# Designing a minibinder against a DUF5615 protein

The target is a bacterial DUF5615 domain-containing protein.

Target sequence: MKILFDEDVPWKLFRWFPHHDVQSVVGREWGGVKNGALLQLIEQEGFDVFLTGDKNMSDQQRLSGRPFAVLVLSAINWPVIRPHVSKRVAAIESSGPGTVTVVECGEFQKRRR

Starting binder sequence: SPFVESHVVILRGFLFKRGFKKREIRELQRLLYELAERIGDDDAAFTDAFFEIAEEIEAKGYNAEKAKEVFLKKIAKFN

Predicted complex (target, then binder):
């Protein structure tokens, strides 16, 4: 799959996608591009998955019917998400076009941690 | 190759977020390509070397000149 990491996604996550075409918003110099224009770029460039920590992406009805999936990380702190990365890889690999999925990274368990 | 290119794109974003200038990023990008050539078809070794370099730069807060030294030292280990 062709996967785009949003600018808030930790770069270390890349290690878990050795067989995918991984790129990043910052690495493509797309920083500062606003959501609507960014979604068009993602579609035009043929990405299969957009991975982001921007929770504003989780409730976007206009994402339905697009040729790519959006996965929203519930946390972007590397120590928080690292223990759950293998589950997140499976969610990414099983994602379908036009879907928006929130990937839980333990954020709702903060009452003790 | 798409495999190497993914590492190059991730490196660019990593360096840019740490304040490296575009010229400095291009120089280090060339060194990453040279590392890939020296290592050859061993994808695991290339990825390991990439992360060792990037993690050292991050942990030490290296500037462009020190980062270049880390790349050159790693490259010298492969014939």
């Amino acid at each position: 799959m062709k996967i785009l990491f949003d600018e808030d996604v930790p770069w270390k996550l890349f290690r878990w996608f050795p067989h995918h075409d991984v790129q990043s918003v910052v690495g493509r110099e797309w920083g500062g591009v606003k959501n609507g224009a960014l979604l068009q770029l993602i579609e035009q460039e043929g990405f299969d998955v957009f991975l982001t920590g921007d929770k504003n992406m989780s409730d976007q009805q206009r994402l339905s019917g697009r040729p790519f999936a959006v996965l929203v990380l519930s946390a972007i702190n590397w120590p928080v998400i690292r223990p759950h990365v293998s589950k997140r890889v499976a969610a990414i690999e099983s994602s379908g076009p036009g879907t928006v999925t929130v990937v839980e990274c333990g954020e709702f368990q903060k009452r003790r941690r | 190759s798409p495999f190497v290119e993914s590492h190059v794109v991730i490196l660019r974003g990593f360096l840019f977020k740490r304040g490296f200038k575009k010229r400095e990023i291009r120089e280090l990008q060339r060194l990453l390509y040279e590392l890939a050539e020296r290592i050859g078809d061993d994808d695991a070794a290339f990825t390991d070397a990439f992360f060792e370099i990037a993690e050292e730069i991050e942990a030490k807060g290296y500037n462009a000149e020190k980062a270049k030294e880390v790349f050159l030292k790693k490259i010298a280990k492969f014939n």

Every structure here is computed, and every verdict on binding is inferred from those structures, with nothing measured.

## Helical contacts across the site

Q: What happens when the starting binder takes S6H in helix 1 and E58D in helix 3?

A: Predicted affinity falls sharply. Binder Ser6 originally rests against target Phe14 and Val22 and hydrogen-bonds to the Val22 backbone, while binder Glu58 hydrogen-bonds to target Trp11 and forms a salt bridge with Lys12. The mutant cannot be placed reliably on the target. Histidine may be too bulky or aspartate too short, and the starting design remains the running best.

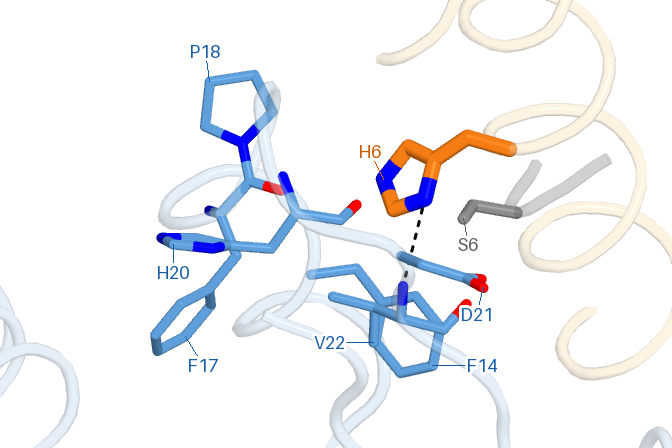
S6H near target Phe14, His20, Asp21 and Val22, with the old side chain in gray, the new one in orange and target residues in blue. The close-ups each come from a single predicted structure, whose polar contacts are dashed; a bond that most other predictions lack is treated as absent in the text.

Q: How does the binder fare with K22R in helix 2 and E55H in helix 3?

A: This mutant is expected to reduce affinity. Binder Arg22 turns a glancing contact with target Glu29 into a salt bridge, and binder Phe16 also reaches Glu29. Binder His55 keeps the glutamate's contact with target Trp11 and adds Lys12. These gains do not explain the decline, though removing a negative charge near that lysine may contribute.

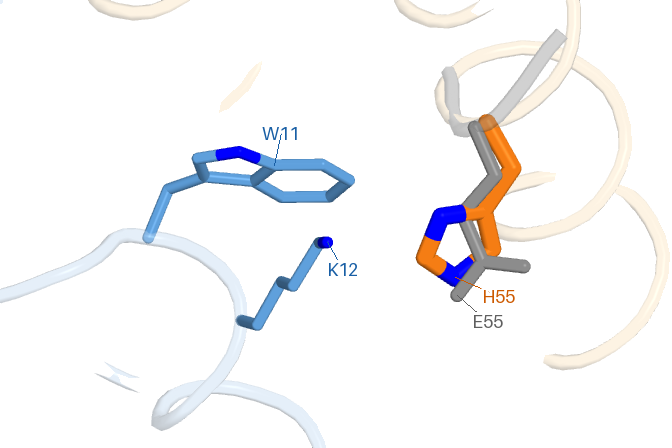
E55H beside target Trp11 and Lys12.

Q: What comes of the neighboring helix 1 swaps F16L and K17N?

A: Predicted affinity rises, and this mutant becomes the running best. Binder Leu16 lies against target Val26, as the phenylalanine does in the starting design. Binder Asn17 gives up the lysine's hydrogen bond to the backbone of target Glu7 and only grazes Val26. Elsewhere, binder Arg12 gains a salt bridge with target Glu29. The smaller side chains may let the helix settle differently, but neither swap can be credited alone.

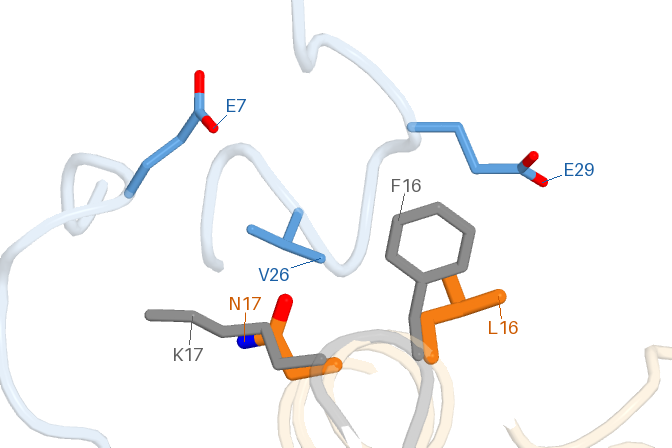
F16L and K17N with target Glu7, Val26 and Glu29.

Q: With Leu16 and Asn17 carried forward in the binder, what do K22E and E55D do?

A: They are predicted to weaken binding greatly, leaving no dependable model of the complex. In the running best, binder Lys22 pairs with target Glu29, so a glutamate there would bring like charges together. Shortening binder Glu55 could also draw it away from target Trp11.

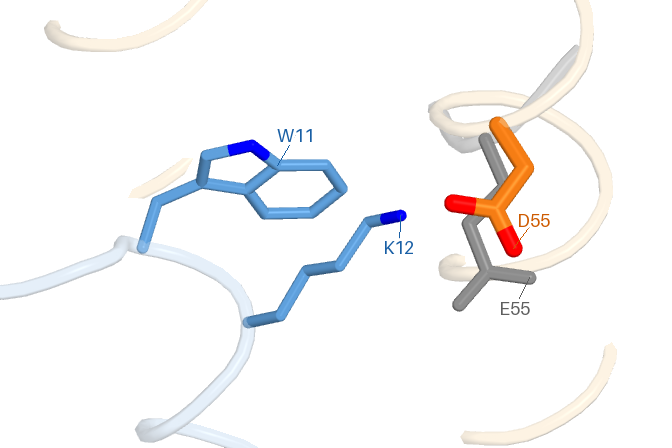
E55D next to target Trp11 and Lys12.

## Helix 1 and the target's aromatic patch

Q: Suppose the running best takes I10T in helix 1, along with K22M. What follows?

A: The calculation strongly disfavors the pair and finds no convincing bound arrangement. Binder Ile10 normally presses against target Phe14, and threonine offers that ring a smaller, more polar surface. Methionine has no charge to sustain the salt bridge from binder Lys22 to target Glu29. Either loss could matter.

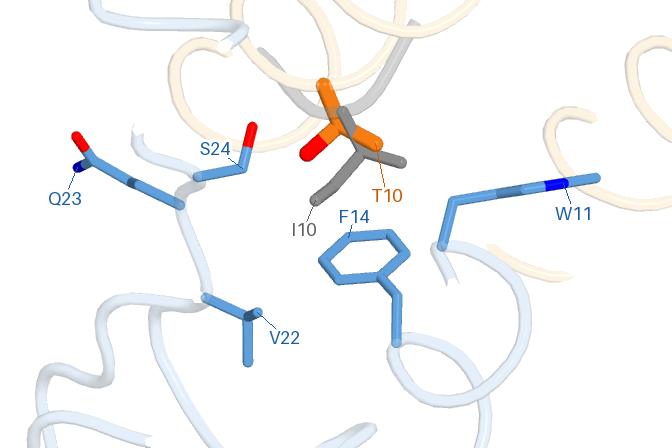
I10T among target Trp11, Phe14 and Val22.

Q: What is the effect of placing tryptophans in helix 1 through G13W and N17W?

A: Predicted affinity drops steeply. Before the swaps, binder Gly13 skims target Ser24, Val26 and Gly27, and binder Asn17 brushes Val26. Afterward, the binder's placement is uncertain. Light contact need not mean spare room: glycine may be what lets the helix approach closely, and large indole rings could force it away.

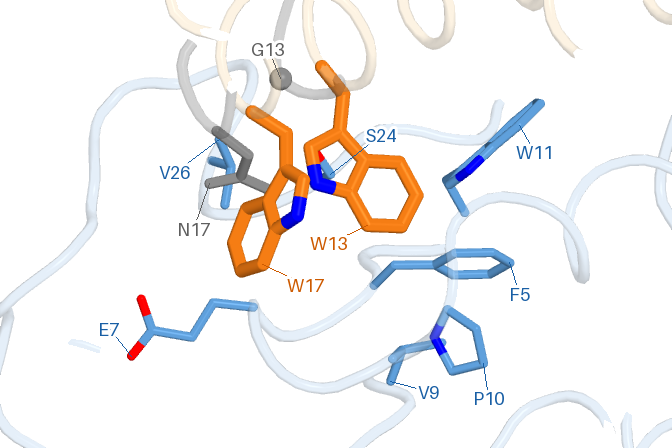
G13W and N17W with target Glu7, Trp11, Ser24 and Val26.

Q: How does I10T behave when its partner is E58N?

A: This combination is predicted to be very harmful, and no trustworthy complex emerges. Threonine again reduces the hydrophobic surface facing target Phe14. Asparagine, shorter than binder Glu58 and neutral, cannot keep the salt bridge to target Lys12 and may miss the hydrogen bond to Trp11. Suspicion of I10T grows, although it is not isolated.

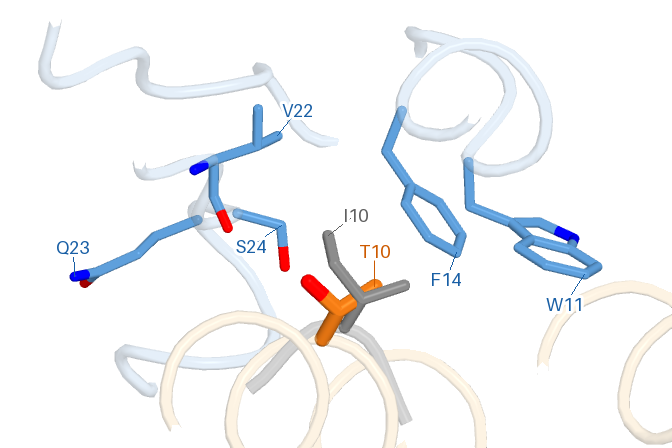
I10T facing target Trp11, Phe14, Val22, Gln23 and Ser24.

Q: What if the binder's charges change through R12E in helix 1 and E58Q?

A: A large loss of affinity is expected. Binder Arg12 ordinarily lies along target Gly27 and pairs with Glu29, which a glutamate would probably repel. Glutamine preserves the length of binder Glu58 but lacks its charge for target Lys12. The mutant has no reliable docking geometry, so these explanations rest on the old contacts.

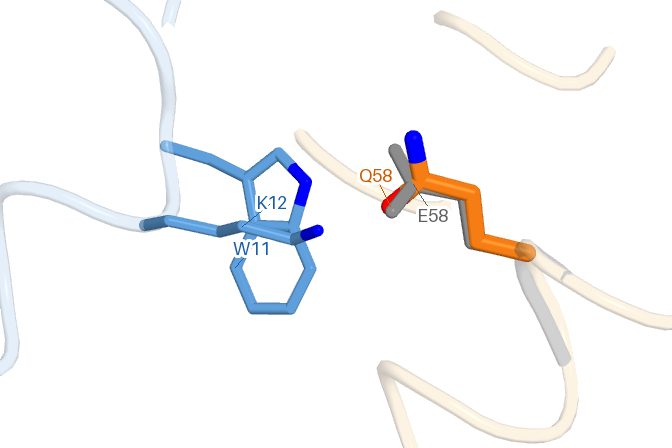
E58Q, laid onto the earlier design's pose, beside target Trp11 and Lys12.

Q: Where do I10M and R12F, both in helix 1, take the design?

A: Predicted affinity falls a long way. Binder Met10 extends beyond target Phe14 to Phe5, Trp11, Gln23 and Ser24, and binder Phe3 picks up target Pro18. Binder Phe12 stays against target Gly27 and Glu29 without the salt bridge. Meanwhile, binder Glu55 and Glu58 lose hold of target Trp11, hydrogen bond included. The wider contact on helix 1 seems to come at the expense of helix 3.

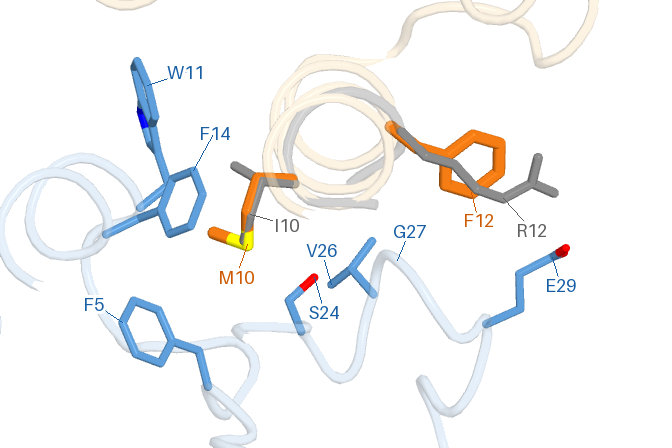
I10M and R12F with target Phe5, Trp11, Phe14, Gly27 and Glu29.

Q: And if I10M comes with F51L in helix 3?

A: The mutant is heavily disfavored by the calculation. Binder Met10 adds target Trp11 and Gln23 to its Phe14 contact. Binder Phe51 spans target Trp11, Phe14 and Arg15, whereas Leu51 no longer reaches Phe14. A broad ring may cover this aromatic patch better, and flexible methionine may be a poor substitute for branched isoleucine.

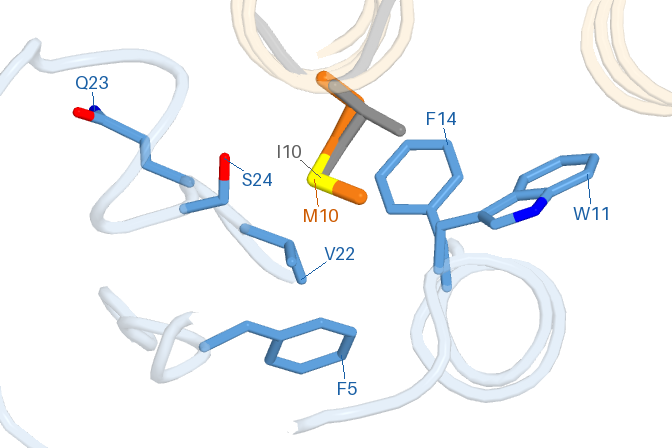
I10M near target Trp11, Phe14 and Gln23.

Q: What results from S6D together with F51Q?

A: These swaps are predicted to weaken binding severely, and the model no longer settles on a clear complex. Aspartate would put a negative charge where binder Ser6 hydrogen-bonds to target Asp21 and the Val22 backbone. Glutamine would present a polar amide to target Trp11 and Phe14 in place of the binder's ring. Both are plausible mismatches.

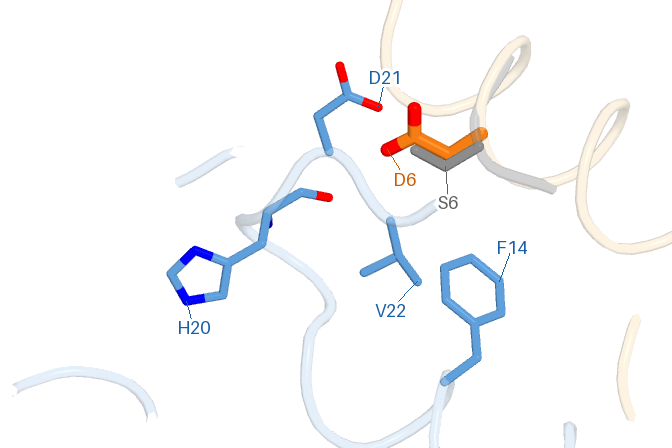
S6D, superimposed on the earlier design's pose, with target Phe14, His20, Asp21 and Val22.

## The polar borders of the site

Q: How does the running best respond to R12S and E58M?

A: Its predicted affinity plunges, and the mutant's position on the target is unresolved. Serine cannot replace the salt bridge from binder Arg12 to target Glu29. Methionine might still lie against target Trp11, but it lacks the carboxylate with which binder Glu58 engages both that ring's NH and target Lys12.

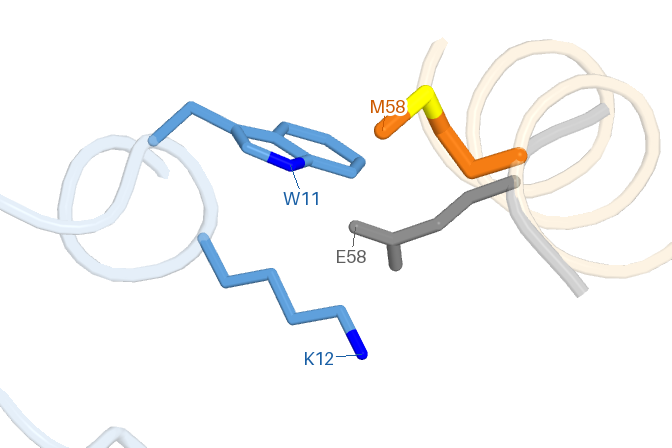
E58M alongside target Trp11 and Lys12.

Q: What do the longer side chains of L16M and N17R bring to helix 1?

A: They are expected to reduce affinity substantially. Binder Met16 keeps target Val26 and adds Glu29, while binder Arg17 trades a faint Val26 contact for a hydrogen bond to the backbone of target Glu7. Binder Phe3 gains target Pro18, but binder Glu55 loses target Trp11. That loss may contribute, though the contacts do not readily account for so large a drop.

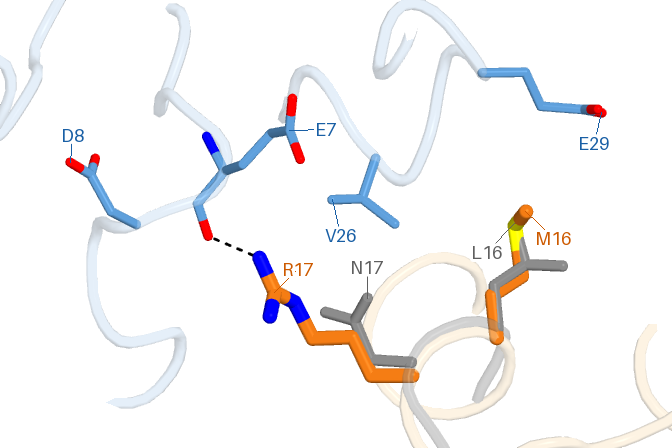
L16M and N17R with target Glu7, Asp8, Val26 and Glu29.

Q: What about shortening two side chains with K22S and E58D?

A: The pair is predicted to be highly harmful. Binder Ser22 makes no lasting contact, so the lysine's salt bridge to target Glu29 disappears. Binder Asp58 only just reaches target Trp11 and Lys12, without the glutamate's hydrogen bond or salt bridge. Since aspartate keeps the charge, those interactions appear to depend on length as well.

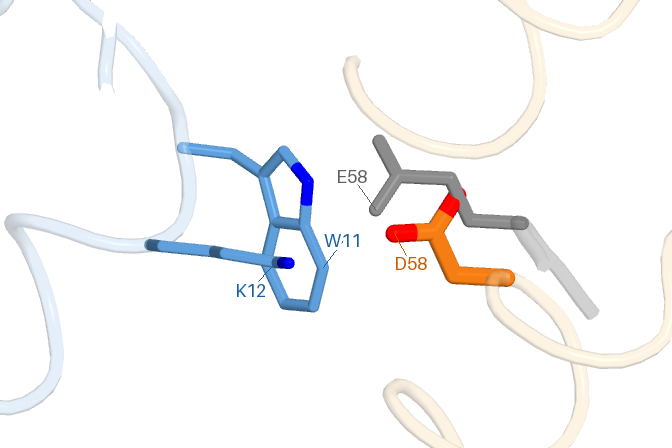
E58D near target Trp11 and Lys12.

Q: What happens with P2I and V9N, toward the start of helix 1?

A: The swaps are predicted to strengthen binding, and both join the running best. Binder Pro2 has no stable partner, whereas Ile2 rests against target Asp21. Binder Asn9 keeps the valine's contact with target Gln23, loses Gly27 and adds a hydrogen bond to the Ser24 backbone. Binder Phe3 also meets target Pro18. The gain could reflect a better-engaged helix tip, an amide suited to exposed backbone, or both.

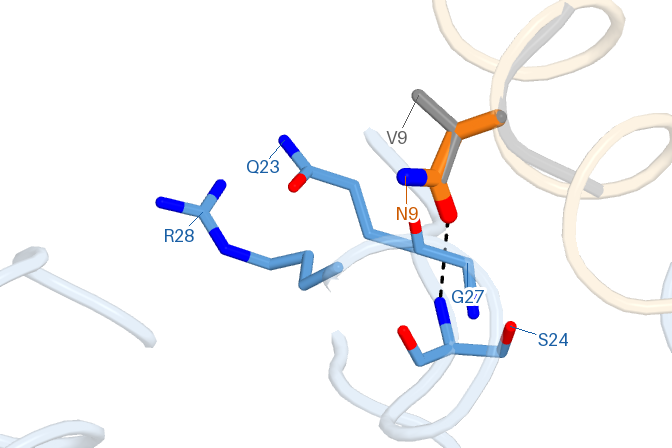
V9N with target Gln23, Ser24, Gly27 and Arg28.

Q: With Ile2 and Asn9 now in the binder, how do E55R and E58R fare?

A: Predicted affinity falls drastically, with no credible placement for the mutant. Both binder glutamates lie against target Trp11 in the running best, and Glu58 also pairs with target Lys12. Arginines would remove that attraction and probably repel the lysine.

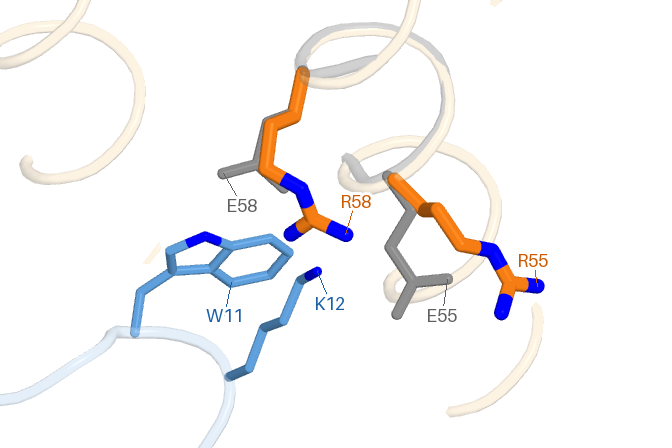
E55R and E58R, overlaid on the earlier design's pose, beside target Trp11 and Lys12.

Q: What if helix 3 takes the neutral swaps D48S and E58N?

A: The calculation disfavors this mutant. The salt bridge from binder Asp48 to target Arg15 dwindles to a passing contact with serine. Binder Asn58 still leans on target Trp11 but loses the hydrogen bond and the Lys12 salt bridge. This suggests that matching the target's positive charges is useful, without showing which pairing matters more.

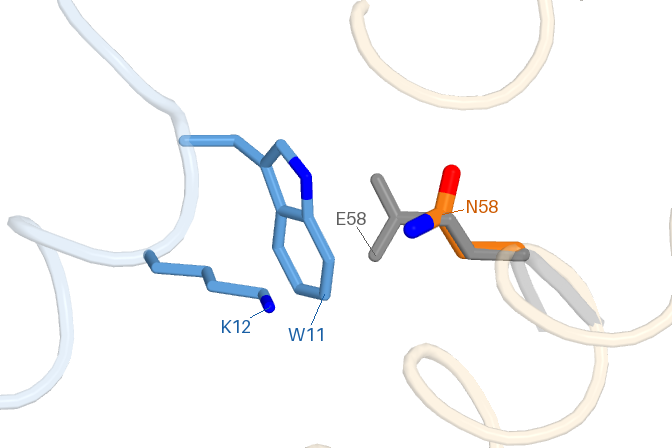
E58N with target Trp11 and Lys12.

## Helix 1 along the target's backbone

Q: How do H7I and N9Q affect the design?

A: They are expected to reduce affinity greatly. Binder Ile7 meets target Phe14, as histidine does, and binder Gln9 keeps target Gln23 and the Ser24 backbone bond while adding Gly27. Binder Ser6 loses target Phe14, but binder Thr47 gains it, and binder Glu55 forms a salt bridge with target Lys12. These contacts leave the result unexplained.

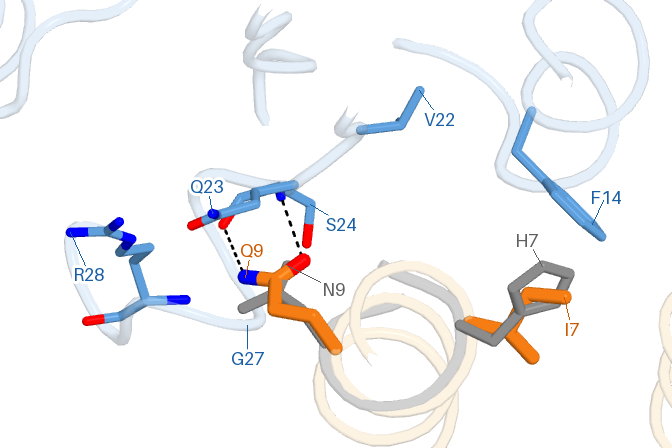
H7I and N9Q among target Phe14, Gln23, Ser24 and Gly27.

Q: What follows from N17Q combined with E69A in helix 4?

A: The mutant is expected to enhance affinity and becomes the running best. Binder Gln17 retains the asparagine's contact with target Val26 and, being one carbon longer, reaches the Glu7 backbone with a hydrogen bond. Binder position 69 has no persistent target contact before or after. Gln17 is the more visible explanation, but an indirect effect of Ala69 remains possible. Lysine and arginine make the same bond in less favored designs, so any benefit may depend on a neutral donor or on its neighbors.

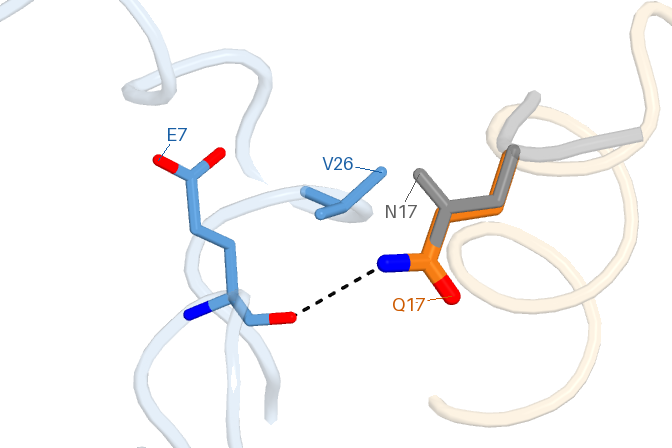
N17Q beside target Glu7 and Val26.

## The whole interface

This last mutant is the best design overall. It carries P2I, V9N, F16L, K17Q and E69A relative to the start, its predicted affinity is far higher, and its interface is modelled with confidence.

Final binder sequence: SIFVESHVNILRGFLLQRGFKKREIRELQRLLYELAERIGDDDAAFTDAFFEIAEEIEAKGYNAEKAKAVFLKKIAKFN

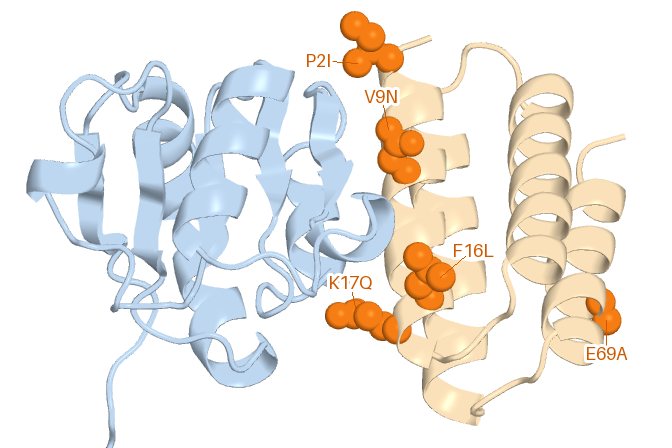
The final complex, with the target in pale blue, the binder in pale orange and side chains that differ from the start as orange spheres.

The predictions favor a largely hydrophobic cover for the target's aromatic patch. Binder His7, Ile10, Phe50 and Phe51 surround target Phe14, while the binder's own Phe14, Phe51 and Ala54 meet target Trp11. Around this core, they favor complementary charges: binder Arg12 and Lys22 for target Glu29, binder Asp48 for target Arg15, and binder Glu55 and Glu58 beside target Trp11 and Lys12. Every mutant that replaces Glu58 is disfavored, though each also carries another swap.

Along binder helix 1, the favored design keeps Ser6 and Gly13 small, with the serine bonding to the backbone of target His20 and Val22. It sets Ile2 against target Asp21 and Leu16 against target Val26. Neutral amides serve at Asn9, beside target Gln23, and Gln17, at the target's Glu7 backbone, although the bond from Asn9 to target Ser24 is not seen in the final model.

The predictions argue against removing or reversing the paired charges, shortening the glutamates, making the core polar, or adding bulk where helix 1 runs close to the target. Extra contacts alone are a poor guide, especially when the binder's hold on target Trp11 loosens.